Student: The target is a TfoX/Sxy family protein from Rhodobacterales: MSLSDGDIAFAVDLFADLGALTTRKMFGGMCLYHDGTVFALQSSDGRLYLKTKDPIGLFDSQTDQFHNMPYYAVPEDLLDDPDAACAAARTALMALA

The starting antibody Fv is: VH: QVQLVQSGAEVKKPGASVKVSCKASGYTFTDFNIQWVRQAPGQGLEWMGEILLELNMTEYTENFKDRVTMTRDTSTSTVYMELSSLRSEDTAVYYCAREALIRKVRVGSGVWGQGTLVTVSS VL: DIQMTQSPSSLSASVGDRVTITCGASENIGITLNWYQQKPGKAPKLLIYGASSLVDGVPSRFSGSGSGTDFTLTISSLQPEDFATYYCQNFYSSPLTFGQGTKVEIK

A model of the two together, with the target as the first chain:
Amino acid sequence: MSLSDGDIAFAVDLFADLGALTTRKMFGGMCLYHDGTVFALQSSDGRLYLKTKDPIGLFDSQTDQFHNMPYYAVPEDLLDDPDAACAAARTALMALA
Amino acid sequence: QVQLVQSGAEVKKPGASVKVSCKASGYTFTDFNIQWVRQAPGQGLEWMGEILLELNMTEYTENFKDRVTMTRDTSTSTVYMELSSLRSEDTAVYYCAREALIRKVRVGSGVWGQGTLVTVSS
Amino acid sequence: DIQMTQSPSSLSASVGDRVTITCGASENIGITLNWYQQKPGKAPKLLIYGASSLVDGVPSRFSGSGSGTDFTLTISSLQPEDFATYYCQNFYSSPLTFGQGTKVEIK
Repeated sequence: MSLSDGDIAFAVDLFADLGALTTRKMFGGMCLYHDGTVFALQSSDGRLYLKTKDPIGLFDSQTDQFHNMPYYAVPEDLLDDPDAACAAARTALMALA
Repeated sequence: QVQLVQSGAEVKKPGASVKVSCKASGYTFTDFNIQWVRQAPGQGLEWMGEILLELNMTEYTENFKDRVTMTRDTSTSTVYMELSSLRSEDTAVYYCAREALIRKVRVGSGVWGQGTLVTVSS
Repeated sequence: DIQMTQSPSSLSASVGDRVTITCGASENIGITLNWYQQKPGKAPKLLIYGASSLVDGVPSRFSGSGSGTDFTLTISSLQPEDFATYYCQNFYSSPLTFGQGTKVEIK
């Protein structure tokens, strides 16, 4: 399975206000970068994950983990709220720094 | 300075395996993908695959997926490429390469290892 | 997989000539296209990224253009050190395939 144009557009639009957004397709999915730092990935089924060591602090819940990596699924309520999604991404990026 | 240093040349017989190392220095090892590219004598560049070090995930081209394995050792900042069931046509220089970060954008392969010649002959 | 097709496979030119090399992608890759120069016995060197952006230290006689599926590398006035093999590479989606290469030789 690979990402559709709609999946890609959704992910890009969701994080557009973060600024300095770049992407690279790989493994049937996509990595998202802010200023060259990977902060999110989109798996081949279109599901979005943010990079964090503390998903409970970030999302107020323990969402699904991408394999055994520090990437956790973006909760449904953030997927409909670009301002909240970008705020979560900024928080995650600051904690990674 | 960012640097990739590869292991030395190898001579192998058909049917054997080879494991080439690529030691990284001068940057945070897990922040960038490492790609492997080979070049047979007189031929073009052939992208073999990559390892996403941050994700410990790999992607190989169809031509190599059944014979290649890429692994990492984060304690030594080293990536390995192992190619099994060697044939004479696997005689090539094998390069590891890291993506460049230019003006905060990840772009092509800007840092290359020196290359490792693998010769497969009976 | 995205296939990259270069043309010509080789060319002979004189110092001072304008040289044009083309690269076609089998699907739309936007501007995510790299150009490399390789001299015998050496690793490839990244010249151009993003179809048209020169890497620092690359002489201004090199330029790149194109988007989508059709890309061009131009050397406006060929110099002796430019005799090499040039490769385009898809950087849009893995596998990050290379073109077959274009060998530029002295006439």

How does it sit?

Tutor: Every structure and binding effect here is computed, not measured. H: and L: mark the antibody's heavy and light chains, each numbered sequentially; unprefixed residues are the target's.

CDR-H2 lies against F27, L41, F66, M69 and Y71, and forms salt bridges from H:E50 to R24 and H:E54 to K51. CDR-H3 reaches Y33, D35 and G36, while CDR-L3 runs along the strand from R24 to M26.

Student: H:L52 in CDR-H2 rests on F27. Does H:L52F leave binding better or worse?

Tutor: Far better, by prediction, so this design becomes the current lead. The phenylalanine keeps F27 and adds M26, probably burying more hydrophobic surface.

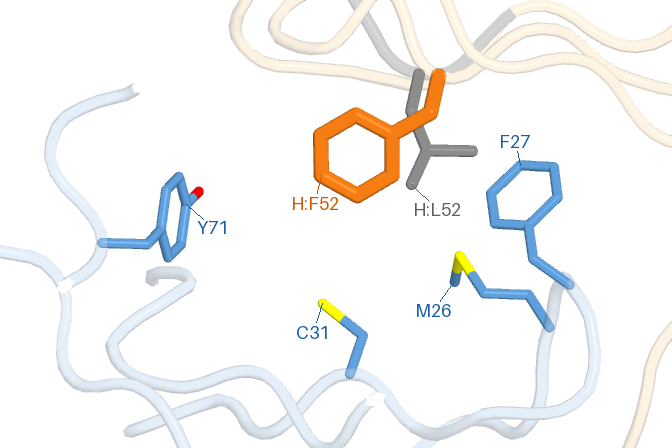
H:L52F near M26 and F27, with the old side chain gray, the new one orange and target residues blue. The close-ups each come from a single predicted structure, whose polar contacts are dashed; the description keeps to bonds found in a majority of the models.

Student: Next come H:E54F, L:T32D and L:F91Y. H:E54 pairs with K51 and hydrogen-bonds to Y71, L:T32 in CDR-L1 has no steady contact, and L:F91 in CDR-L3 grazes R24. Is binding compromised?

Tutor: Yes, severely, in the prediction. H:F54 meets V38 and Y71, and both L:Y91 and H:E99 engage R24. But the K51 salt bridge goes, as do the L:S94 backbone bond to K25 and the L:L96 contact with R24. A disturbed CDR-L3 may matter, though no single mutation can be blamed.

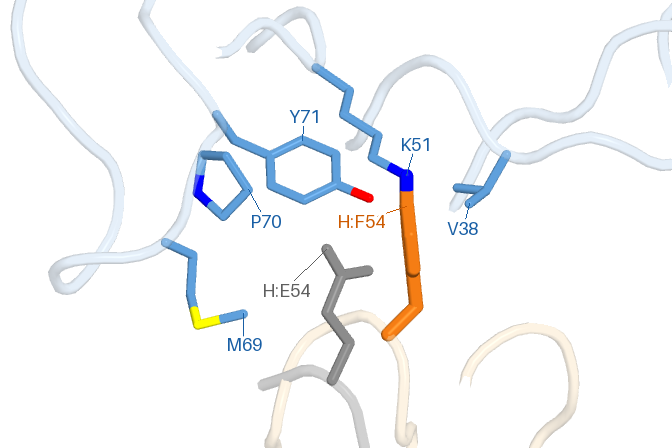
H:E54F near V38, K51 and Y71.

Student: How do H:L53F and H:E54F together affect recognition? H:L53 has no steady contact, and H:E54 still holds K51 and Y71.

Tutor: Predicted recognition improves, and both join the lead. H:F54 sits against C31 and V38, its backbone bonding to Y71, while H:F53 stays off the target. H:L55 trades M69 for M26 and F27. Hydrophobic packing may repay the lost salt bridge, although the pair shares the credit.

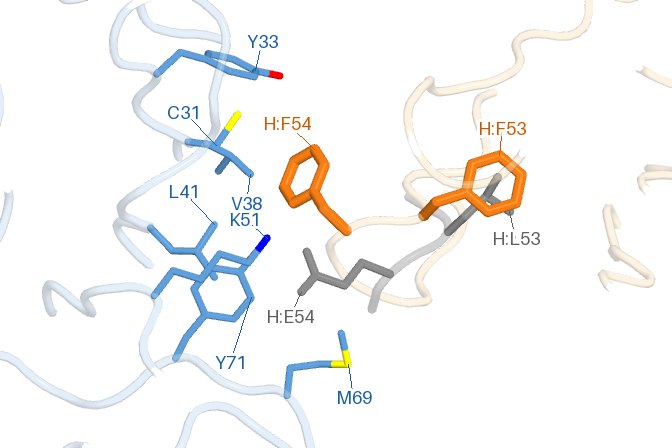
H:L53F and H:E54F near C31, V38 and Y71.

Student: H:E50 forms a salt bridge with R24. What happens with H:E50L?

Tutor: Modelled binding gets much weaker, and the antibody has no reliable placement. Leucine cannot balance arginine's charge, which suggests that this pairing anchors the complex.

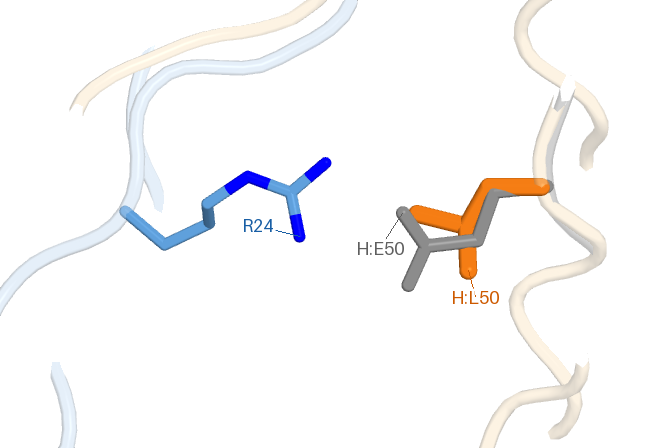
H:E50L overlaid on the lead's pose, beside R24.

Student: H:R106 lies on Y33 and bonds to the G36 backbone, L:F91 brushes R24, and L:L96 presses against it. Are H:R106I, L:F91Y and L:L96F better or worse than the lead?

Tutor: Far worse, computationally, with no dependable pose. Isoleucine cannot donate arginine's hydrogen bond, and larger side chains might crowd R24, but those effects cannot be separated.

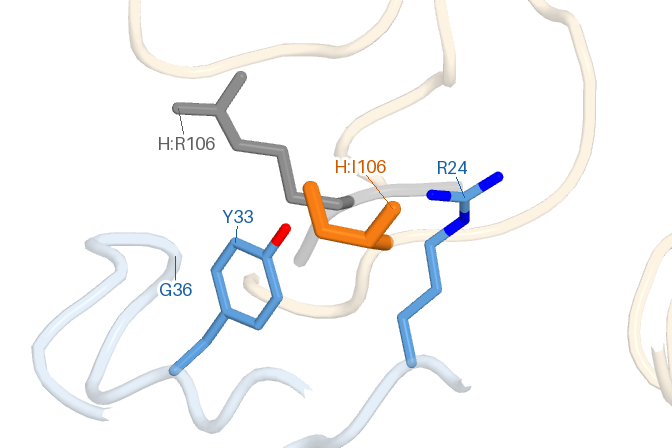
H:R106I near Y33 and G36.

Student: H:F52 now covers R24, M26 and F27, while H:T58 just reaches F27. Do H:F52N and H:T58K compromise binding?

Tutor: Yes, predicted binding falls sharply, and the pose becomes uncertain. Polar asparagine probably suits M26 and F27 poorly, though the added positive charge could contribute.

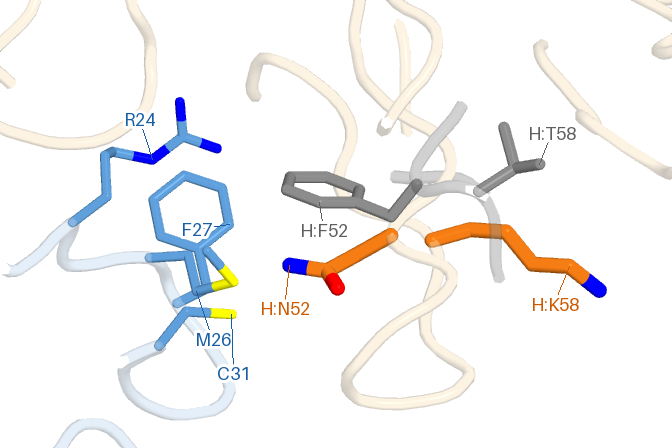
H:F52N and H:T58K near R24, M26 and F27.

Student: What do H:F54G, L:S93I and L:L96I do to recognition? The old residues touch, respectively, C31, V38 and Y71; K25; and R24.

Tutor: Recognition is expected to suffer greatly. Glycine keeps the backbone bond to Y71 but loses C31 and V38. L:I93 retains K25, L:I96 only skims R24, and both H:F52 and H:L55 leave F27. Despite a few new contacts elsewhere, the hydrophobic patch seems less well covered.

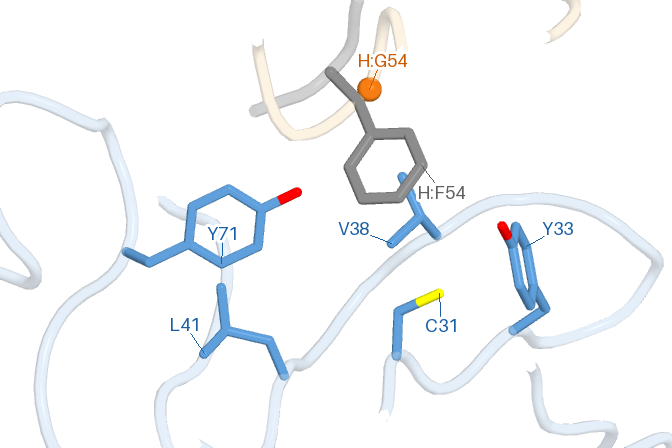
H:F54G near C31, V38 and Y71.

Student: H:E59 touches M26 and F27 and bonds to the F27 backbone. H:K104 contacts D35 and the G36 backbone, and L:S93 meets K25. What if we choose H:E59Y, H:K104S and L:S93D?

Tutor: Computed binding gets much weaker, without a trustworthy pose. Losing glutamate's hydrogen bond or the positive charge beside D35 could each be responsible.

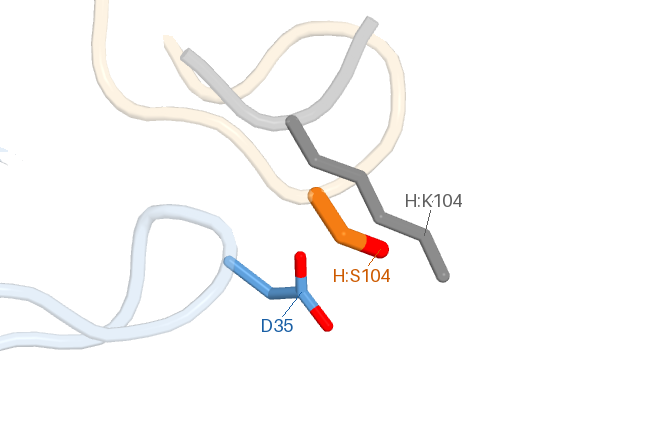
H:K104S beside D35.

Student: Take H:E50Q, H:F54N and H:N56Y. H:E50 pairs with R24, H:F54 meets C31, V38 and Y71, and H:N56 touches M69. Better or worse?

Tutor: The prediction is far worse, with no settled arrangement. Glutamine, like leucine, lacks the charge to pair with R24, but the other two mutations cloud that explanation.

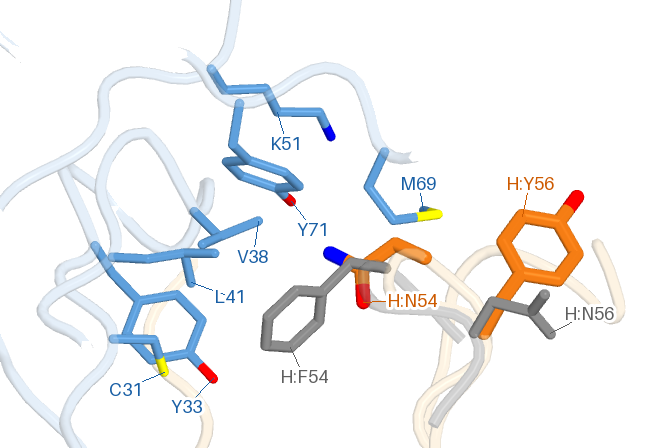
H:F54N and H:N56Y overlaid on the lead's pose, near C31, V38, M69 and Y71.

Student: H:F52 covers R24, M26 and F27, H:V105 grazes T22, and L:F91 grazes R24. Do H:F52V, H:V105I and L:F91Y compromise binding?

Tutor: No, they are predicted to strengthen it, and all three enter the lead. H:V52 keeps M26 and F27, L:Y91 settles against R24, and H:I105 has no steady contact. H:F54 gains M26 and Y33, while H:L55 loses M26 and L41. Perhaps valine leaves room for the neighboring ring, though no mutation is isolated. Position 52 evidently need not be aromatic.

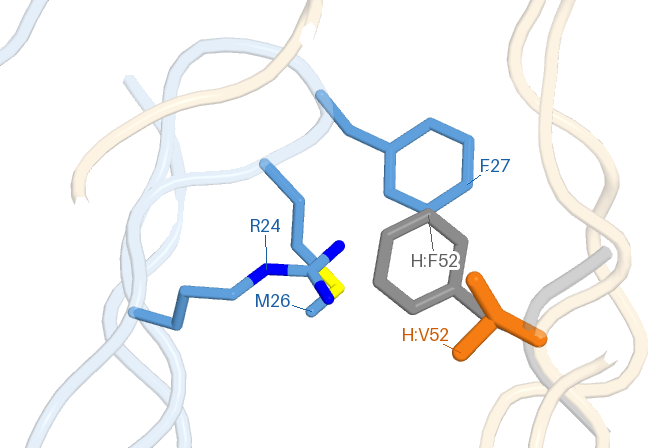
H:F52V near R24, M26 and F27.

Student: H:E59 still touches M26 and F27 and bonds to the F27 backbone. How does H:E59Y alone affect recognition?

Tutor: Modelled recognition suffers badly. Tyrosine still touches F27 but loses M26 and the hydrogen bond. That backbone likely needs a precisely placed acceptor, which a ring's packing cannot replace.

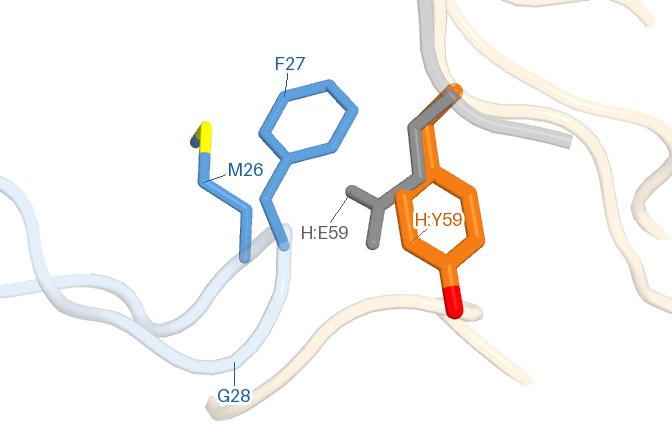
H:E59Y near M26, F27 and G28.

Student: What happens with H:E59K, L:Y91F and L:Y92Q? H:E59 holds M26 and F27, L:Y91 lies on R24, and L:Y92 meets K25 through packing and a backbone bond.

Tutor: Predicted binding weakens greatly, and no convincing pose emerges. Lysine cannot accept glutamate's hydrogen bond and brings positive charge near R24 and K25. The light-chain mutations may also cost something.

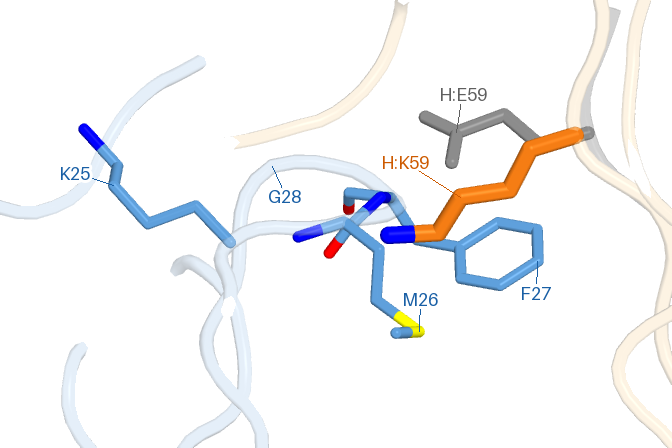
H:E59K overlaid on the lead's pose, near K25, M26 and F27.

Student: H:L55 rests on F27 and Y71. Is H:L55A better or worse?

Tutor: Far worse, by computation. Alanine only brushes F66 and M69, H:F54 trades Y33 for L41, and L:S94 loses a hydrogen bond to R24. A methyl group is probably too small to span the two aromatic residues.

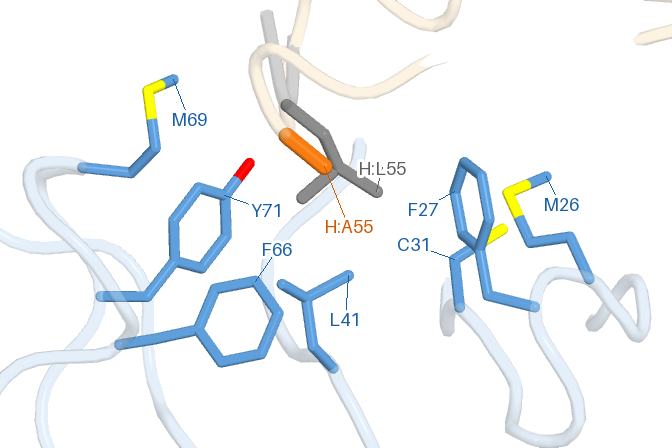
H:L55A near F27, F66, M69 and Y71.

Student: L:S94 bonds to R24 and the K25 backbone, and touches M26. Does L:S94H compromise binding?

Tutor: Yes, heavily, in the prediction. Histidine keeps K25 and M26 but loses the R24 bond, and H:E59 slips off M26. The spot seems to suit a small hydroxyl group.

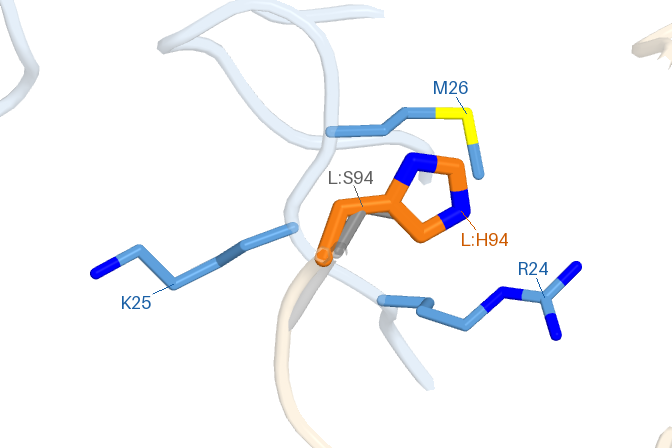
L:S94H near R24, K25 and M26.

Student: H:M57 touches F27 and F66. What does H:M57Q do to recognition?

Tutor: Predicted recognition suffers. Glutamine keeps F27 but loses F66. It is about as long as methionine, so polarity is the likelier problem.

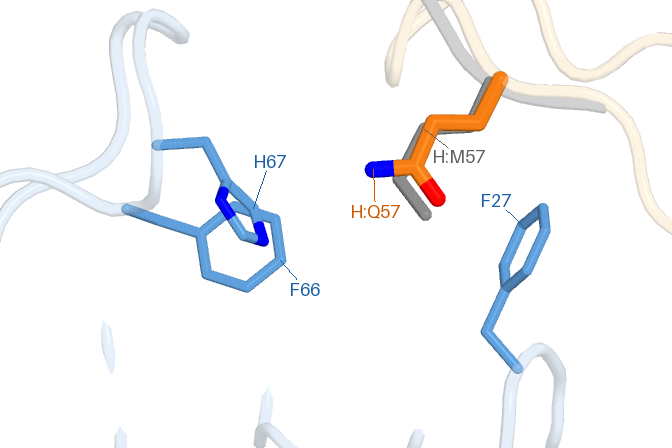
H:M57Q near F27 and F66.

Student: Which design is best overall?

Tutor: The current lead, carrying H:L52V, H:L53F, H:E54F, H:V105I and L:F91Y. It has a confidently modelled interface and is predicted to bind far better than the start: VH: QVQLVQSGAEVKKPGASVKVSCKASGYTFTDFNIQWVRQAPGQGLEWMGEIVFFLNMTEYTENFKDRVTMTRDTSTSTVYMELSSLRSEDTAVYYCAREALIRKIRVGSGVWGQGTLVTVSS VL: DIQMTQSPSSLSASVGDRVTITCGASENIGITLNWYQQKPGKAPKLLIYGASSLVDGVPSRFSGSGSGTDFTLTISSLQPEDFATYYCQNYYSSPLTFGQGTKVEIK

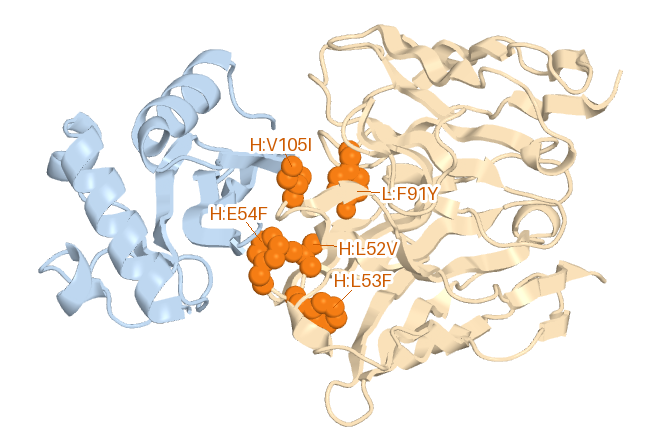
The final complex, with the target pale blue, the binder pale orange and side chains that differ from the start as orange spheres.

Student: So what does this target want?

Tutor: The predictions favor hydrophobic CDR-H2 side chains: valine or phenylalanine at H:52 against M26 and F27, phenylalanine at H:54 over C31 and V38, leucine at H:55 on F27 and Y71, and methionine at H:57 reaching F66.

They also favor specific polar partners: H:E50 and L:S94 for R24, and H:E59 for the F27 backbone. In the best design, H:E99 and L:Y91 also meet R24, CDR-L3 bonds to the K25 backbone, and H:K104 and H:R106 hold Y33, D35 and G36, though their individual worth is less certain.

They argue against removing the charge at H:50, putting rings at H:59 or L:94, shrinking H:55, or making the hydrophobic contacts polar.